# A minibinder against a Spirochaetales acyl-CoA thioesterase

The starting design is a 72-residue minibinder, and its target is an acyl-CoA thioesterase from Spirochaetales.

Target sequence: MDNYNLVRPEHLNHHGTLFGGQLLSWVDECAWMAATRDFPKYSFVTRAMDKIEFKHAVQNGSILKFHSKKFRVGSSSVTYLVEVYEDNRSLNKEILAFSTTVTFVSVDVDGSKIAIEF

Starting binder: SSDFSNTLRLVFVYEYDDNGRIYGAVVFLYRDNDDKRYEAEIPFRDGDPDGLRQLFYKAADLVNDVFYELNS

Structure prediction before any mutation:
């Protein structure tokens, strides 16, 4: 599943590059949307991000592609791989800027863990 | 070129109220090749969209601090 975001001035730190917190929020949201589409009967909360790789800083005005794919399915958890690409218009290529896994646990409306049925 | 970026992990442990709603979280940062961990506690109220955003900003600060330490 692919999602896109534009890096705007309000997303930048003092150095003029994308805030890590904003990037992580987008990563979580994109993975959550993929999980919700794959498992529409369930609600998810984030348990962990693992294998975090920050490859290079992201600049103002960059178009980011968030590529989310199912990586692992547990009894009450799902893990997605999220890769974030920065669009390189001069090379007509997407350059990997960030990657992580995101693990969700399935919960009911009261926040109690529930099993995922396949 | 460092393998340490492949060993970073964030773990979220949620705090629940008497109604089973999330009202806060603790974030832990681990290195897979190192038992050393860092933690931050971030309270956020049910229905507060800024609270979750603050959690991810704190998590990013933890990652940046570890990354800077390893590359300095």
């Amino acid at each position: 599943m692919d999602n896109y975001n534009l890096v705007r001035p309000e997303h930048l730190n003092h150095h003029g590059t994308l805030f890590g917190g904003q990037l992580l929020s987008w990563v979580d949201e994109c993975a959550w949307m993929a999980a919700t589409r794959d498992f529409p009967k369930y609600s998810f909360v984030t348990r962990a991000m693992d294998k975090i790789e920050f490859k290079h800083a992201v600049q103002n005005g960059s178009i980011l592609k968030f590529h989310s794919k199912k990586f692992r399915v547990g009894s009450s958890s799902v893990t997605y791989l999220v890769e974030v690409y920065e669009d390189n218009r001069s090379l007509n290529k997407e350059i990997l800027a960030f990657s992580t896994t995101v693990t969700f646990v399935s919960v009911d409306v009261d926040g109690s863990k529930i099993a995922i049925e396949f | 070129s460092s393998d340490f970026s492949n060993t970073l992990r964030l773990v979220f442990v949620y705090e629940y109220d008497d109604n089973g709603r999330i009202y806060g979280a603790v974030v832990f940062l681990y290195r897979d090749n190192d038992d050393k961990r860092y933690e931050a506690e971030i309270p956020f109220r049910d229905g507060d969209p800024d609270g979750l955003r603050q959690l991810f900003y704190k998590a990013a600060d933890l990652v940046n601090d570890v990354f800077y330490e390893l590359n300095s």

The binder's first strand pairs with a target strand, with Leu8, Leu10 and Phe12 making backbone hydrogen bonds along the stretch from target Arg47 to Ile52. Alongside, the binder's helix rests Phe56, Tyr57 and Ala60 on the target helix around Gly20 to Asp28.

All structures and changes in binding here come from computation, not measurement. Each variant is compared with the template, the best design so far. Residues belong to the binder unless assigned to the target.

## L8K, L10F, F56L and A60I

Leu8 and Leu10 share target Ile52, Leu10 and Phe56 share target Met49, and Ala60 meets target Gly20. Of template and variant, the template is the better predicted binder. The variant cannot be placed reliably, and any of the four swaps could be responsible.

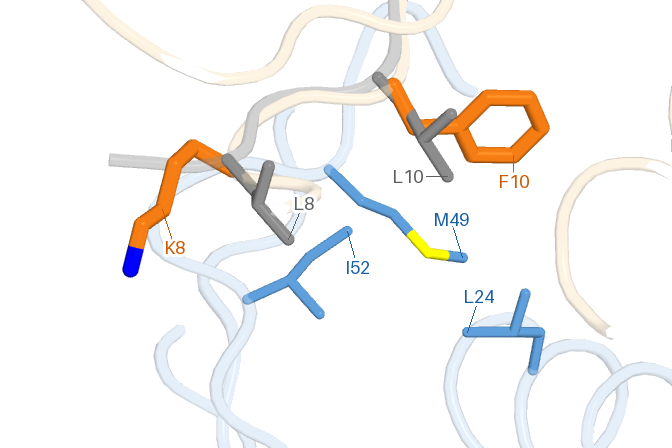
L10F and L8K near target Leu24, Met49 and Ile52, with old side chains gray, new ones orange and target residues blue. Each close-up shows one of several predicted models, with close polar atoms joined by dashes; only those that persist from model to model count as bonds in the text.

## N6R, G20K, F56H and A59V

Phe56 lies against target Leu24, Ser25, Asp28 and Met49, while the other three residues only graze the target. These swaps should leave binding about the same, and the template stays. The pose shifts and His56 keeps only target Ser25, but gains elsewhere, including a salt bridge from Arg9 to target Asp50, may compensate.

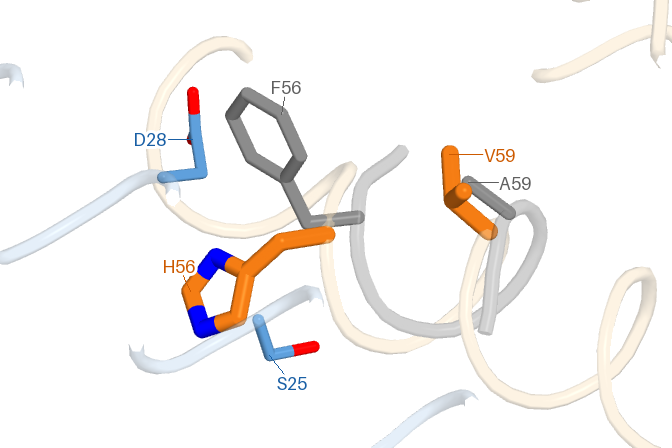
F56H and A59V near target Ser25 and Asp28, with the old binder overlaid on the new pose.

## A60F

Ala60 sits against target Gly20. The binder bearing A60F is predicted to perform like the template, which is retained. The ring reaches target Gly21, Leu24 and Ser25, but Phe56 loses target Leu24, suggesting that the added bulk mostly redistributes packing.

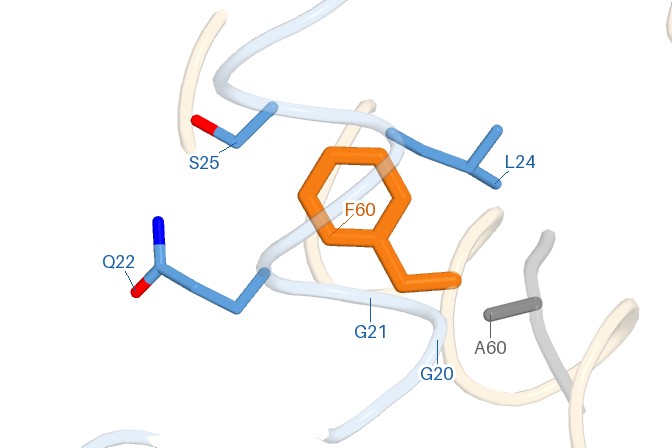
A60F beside target Gly20, Gly21, Leu24 and Ser25.

## S5H and D32L

Ser5 and Asp32 lie in loops, with no lasting target contact. With these swaps, the binder is expected to grip better, and it becomes the template. His5 stays free, Leu32 brushes target Asp50, Arg9 forms a salt bridge with that aspartate, and Asn64 meets target Phe19. Removing a negative charge near an acidic target residue may help, though neither swap is tested alone.

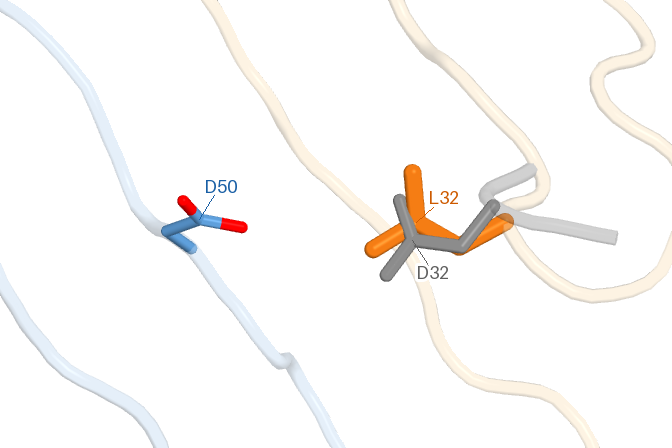
D32L near target Asp50, with the old binder overlaid on the new pose.

## F4A, Y14F, R21K and L52A

Phe4 covers target Lys55 to Ala57, and Tyr14 lies on target Val45 and Thr46, hydrogen-bonding to the latter's backbone. Arg21 and Leu52 make only glancing contacts. The predicted effect on binding is unfavorable, and the swaps are dropped. Ala4 loses hold of the target loop, while Phe14 keeps its packing but has no hydroxyl for the hydrogen bond. Either loss could matter.

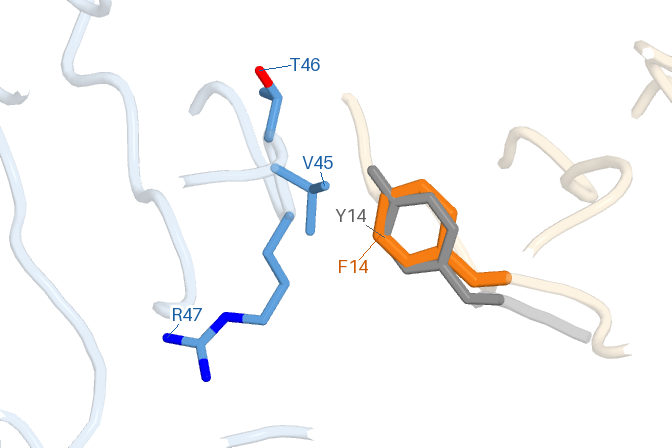
Y14F beside target Val45, Thr46 and Arg47.

## D3I and N64D

Asp3, in a loop, has no stable partner, and Asn64, in the helix, touches target Phe19. Of the two designs, the variant is the better predicted binder and becomes the template. Ile3 settles against target Phe54, and Asp64 adds hydrogen bonds to the backbone of target Gly20 and Gly21. Both plausibly contribute: isoleucine suits an aromatic surface, and a carboxylate suits the free amide groups at the start of a helix.

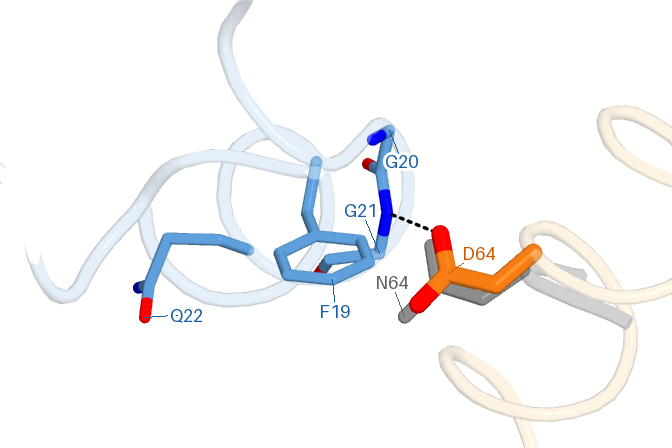
N64D beside target Phe19, Gly20 and Gly21.

## F4H and I22N

Phe4 contacts target Phe54, His56 and Ala57, while Ile22, in another loop, skims target Gly111. These swaps should make binding far weaker, so the template stands. No dependable pose emerges. Both swaps make a hydrophobic side chain more polar, which may cost packing at the interface or within the binder.

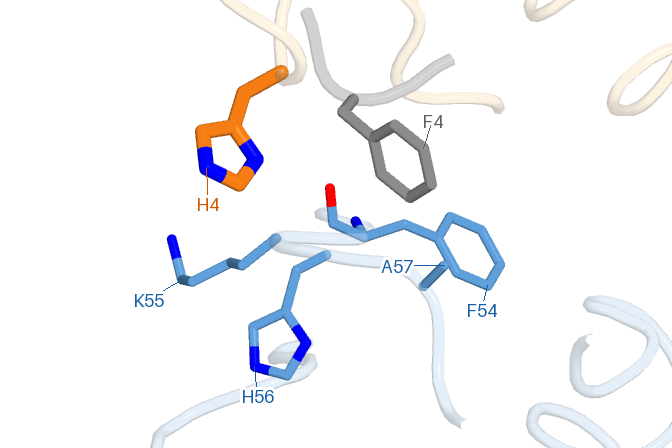
F4H overlaid on the earlier pose, near target Phe54 to Ala57.

## D50Q and F67N

Neither the binder's loop residue Asp50 nor its helix residue Phe67 holds a steady contact. The variant is predicted to match the template and is not kept. The new side chains also stay clear of the target, which probably explains the tolerance, although Leu8 loses contact with target Phe54.

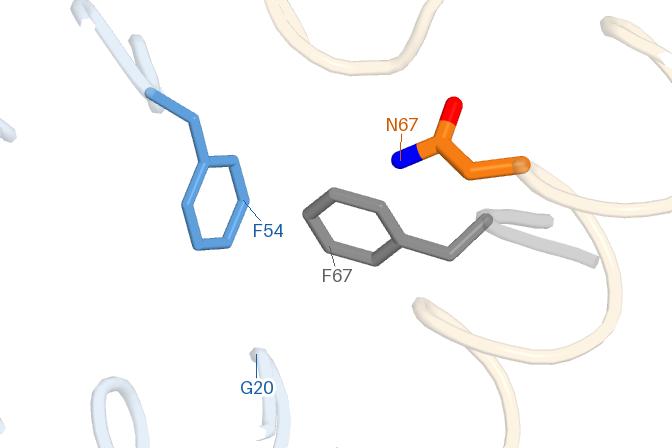
F67N with target Gly20 and Phe54.

## N19P and L52F

Asn19, in a loop, grazes target Ser112, and Leu52, in the helix, grazes target Val45. With these swaps, the modelled grip is far worse, and both are discarded. The variant's position is uncertain, so contacts offer no explanation. Proline may distort the loop, or the rigid ring may fit poorly.

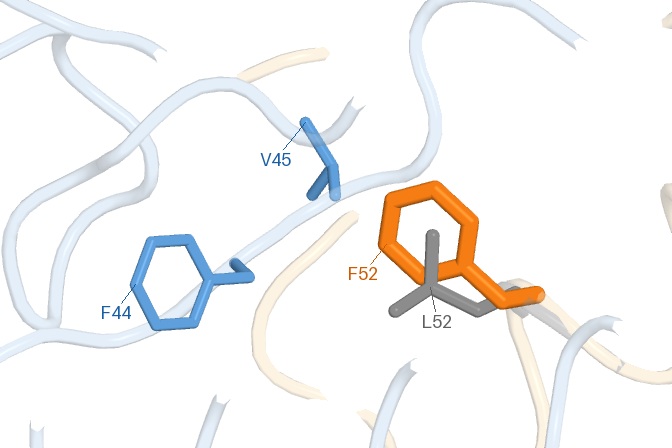
L52F overlaid on the earlier pose, near target Phe44 and Val45.

## L52R and F56M

Leu52 lightly touches target Val45, and Phe56 occupies the patch formed by target Leu24, Ser25, Asp28 and Met49. The computed effect on binding is favorable, and both swaps enter the template. Met56 keeps those partners and adds target Thr46, while Arg52 only brushes target Val45. Tyr16 gains a hydrogen bond to target Gly111 as Asp64 loses one to target Gly20. Flexible methionine may fit better between the target's helix and strand, but its share cannot be separated from arginine's.

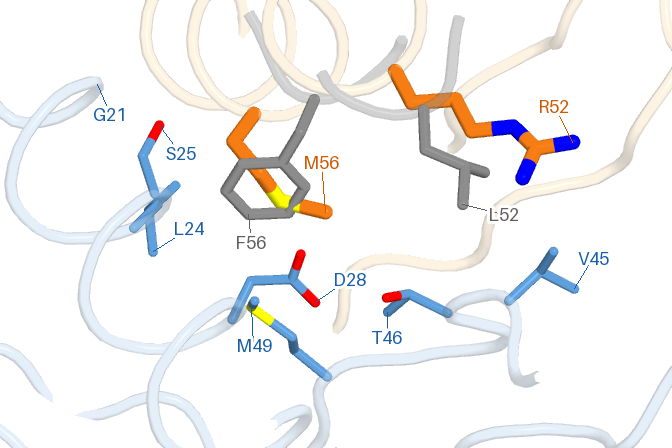
F56M and L52R among target Leu24, Asp28, Val45, Thr46 and Met49.

## T7M and L8K

Thr7 hydrogen-bonds to target Glu53, and Leu8 pairs with the backbone of target Lys51 and Ile52, also resting on the latter. Of the two designs, the template is by far the better predicted binder, and it stays. Met7 loses the hydrogen bond, Lys8 keeps only target Ile52, and Ile3 leaves target Phe54. This end of the strand pairing appears to fray.

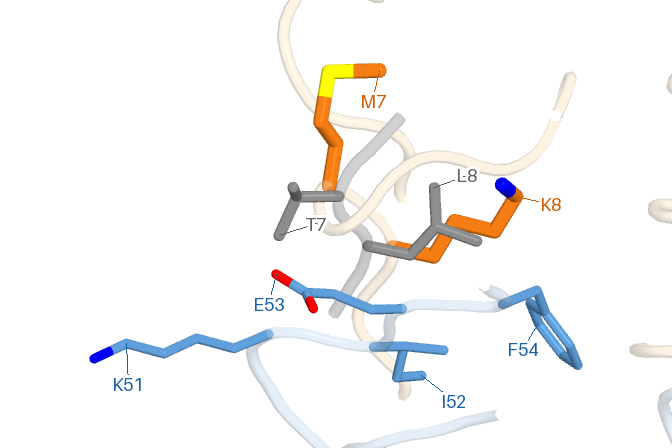
L8K and T7M along target Lys51 to Phe54.

## Y68E

Tyr68, late in the helix, just reaches target His15. Adding Y68E should make little difference to binding, and it is not carried forward. Glu68 skims target Asn13 to His15, apparently too loosely to matter, while contacts elsewhere are both gained and lost.

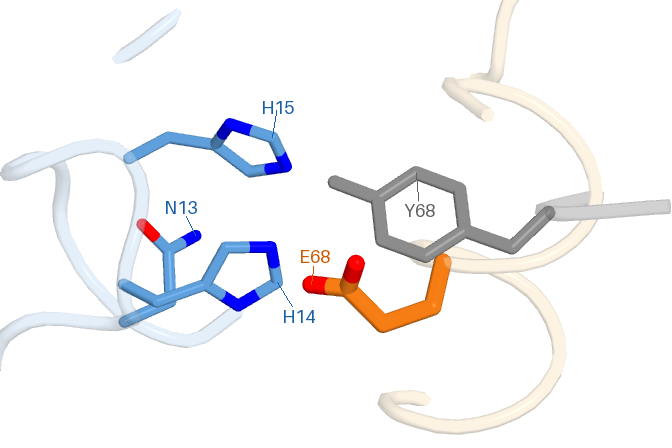
Y68E near target Asn13, His14 and His15.

## F4Y, F12W, F44Y and D46V

Phe4 covers target Phe54 to Ala57, and Phe12 lies along target Thr46 to Ala48. Loop residues Phe44 and Asp46 have no regular partners. The binder bearing these swaps is predicted to outperform the template and replaces it.

Trp12 keeps its backbone pairing and extends to target Met49, while Tyr4 stays on target Phe54 to His56. Tyr44 grazes target Val45, Val46 approaches the target loop holding Asp108 and Asp110, and Ile22 gains a backbone bond to target Asp110. A broader ring and less charge repulsion are both plausible causes.

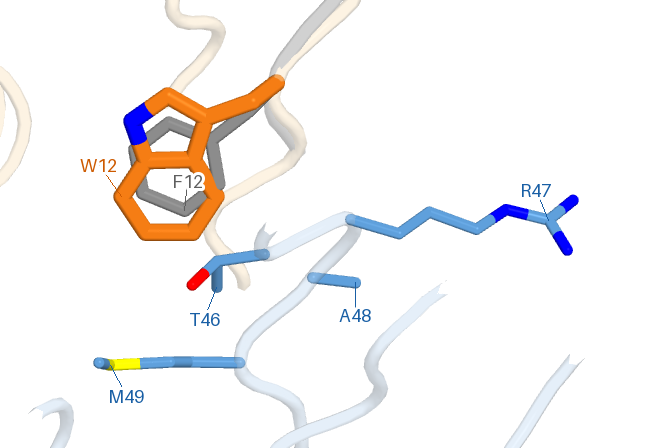
F12W along target Thr46 to Met49.

## W12E and Y14Q

Together, Trp12 and Tyr14 cover the target strand from Val45 to Met49. With these swaps, the binder is expected to grip far worse, and the template is unchanged. No reliable pose remains, suggesting that the strand pairing needs support from at least one of these rings.

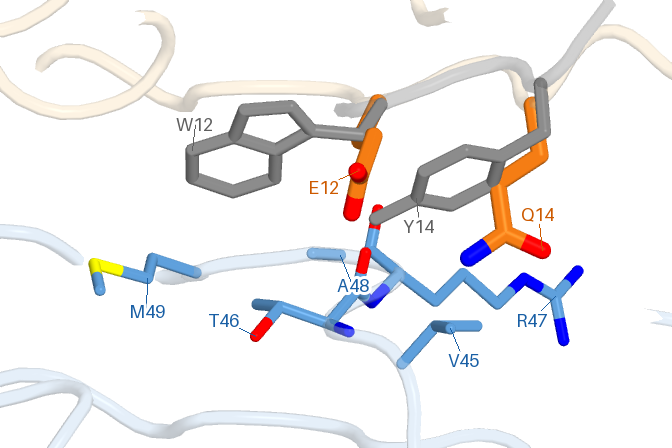
W12E and Y14Q overlaid on the earlier pose, along target Val45 to Met49.

## F67I

In the current template, Phe67 rests on target Phe54. The predicted effect of F67I on binding is favorable, and the swap is kept. Ile67 has the same partner, so contacts alone do not explain the gain. A compact hydrophobic group may fit the ring better; the neutral result with asparagine comes from a template lacking this contact.

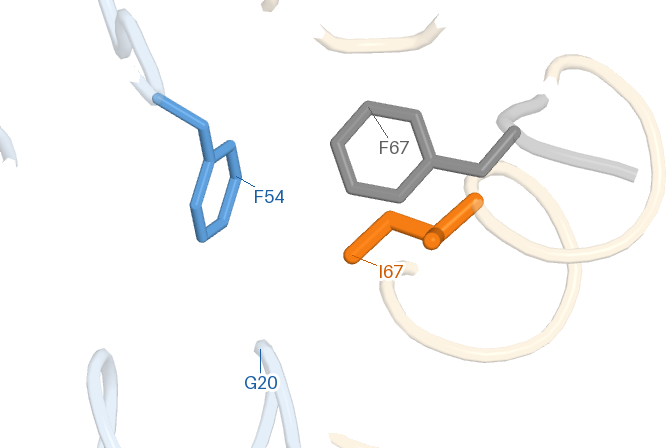
F67I with target Gly20 and Phe54.

## L8D and R52K

Leu8 lies on target Ile52, and Arg52 by now forms a salt bridge and a hydrogen bond with target Asp28 while leaning on target Trp32. Of the two designs, the template is predicted to bind far better and is retained. The variant has no trustworthy pose. As with lysine earlier, a charge at position 8 may suit its nonpolar neighbor poorly, though losing arginine's broad guanidinium group could also hurt.

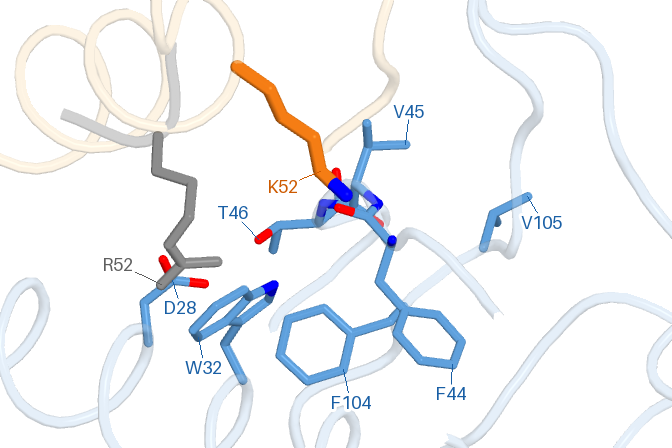
R52K overlaid on the earlier pose, near target Asp28, Trp32 and Val45.

## R9M

Arg9, on the first strand, lies against target Asp50 and forms a salt bridge with it. The binder bearing R9M is predicted to perform like the template, so arginine stays. Met9 preserves the packing without the bridge, and Thr7 loses its hydrogen bond to target Glu53. The charge pair seems dispensable, perhaps because water competes for it.

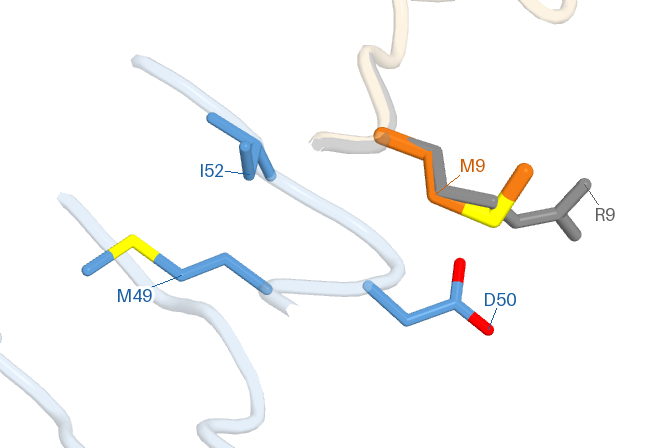
R9M beside target Met49, Asp50 and Ile52.

## The final design and what the target favors

The best design carries D3I, F4Y, S5H, F12W, D32L, F44Y, D46V, L52R, F56M, N64D and F67I. It is predicted to bind far better than the start, with a confidently modelled interface.

Final sequence: SSIYHNTLRLVWVYEYDDNGRIYGAVVFLYRLNDDKRYEAEIPYRVGDPDGRRQLMYKAADLVDDVIYELNS

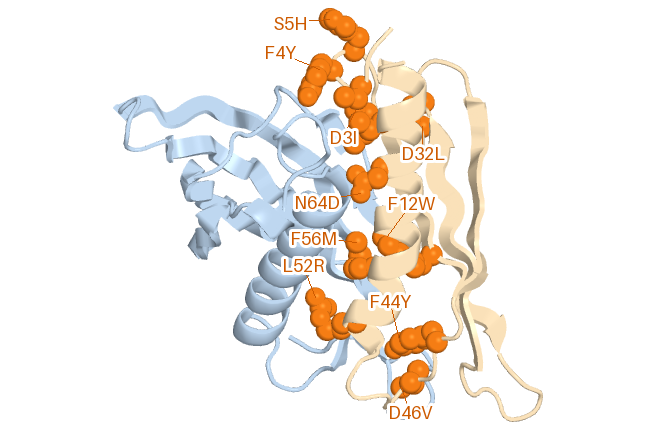
The final complex, with the target pale blue, the binder pale orange and side chains that differ from the start as orange spheres.

The predictions favor a binder strand paired along target Arg47 to Ile52, with leucines at positions 8 and 10, a large aromatic at 12 and tyrosine at 14. Around target Phe54 and the adjoining loop, they favor isoleucine at 3 and 67 and phenylalanine or tyrosine at 4. On the helix, the preferred set is Arg52 against target Asp28 and Trp32, Met56 between target Leu24 and Met49, and Asp64 at the start of the target helix. Uncharged residues at 32 and 46 appear to suit the nearby target aspartates. Among the gains, only F67I is isolated, so the other preferences are less certain.

The predictions give little reward for extra bulk at 60 or a salt bridge at 9. They argue against charge at 8, a small or more polar residue such as alanine or histidine at 4, proline at 19 combined with phenylalanine at 52, and trading the rings at 12 and 14 for polar side chains.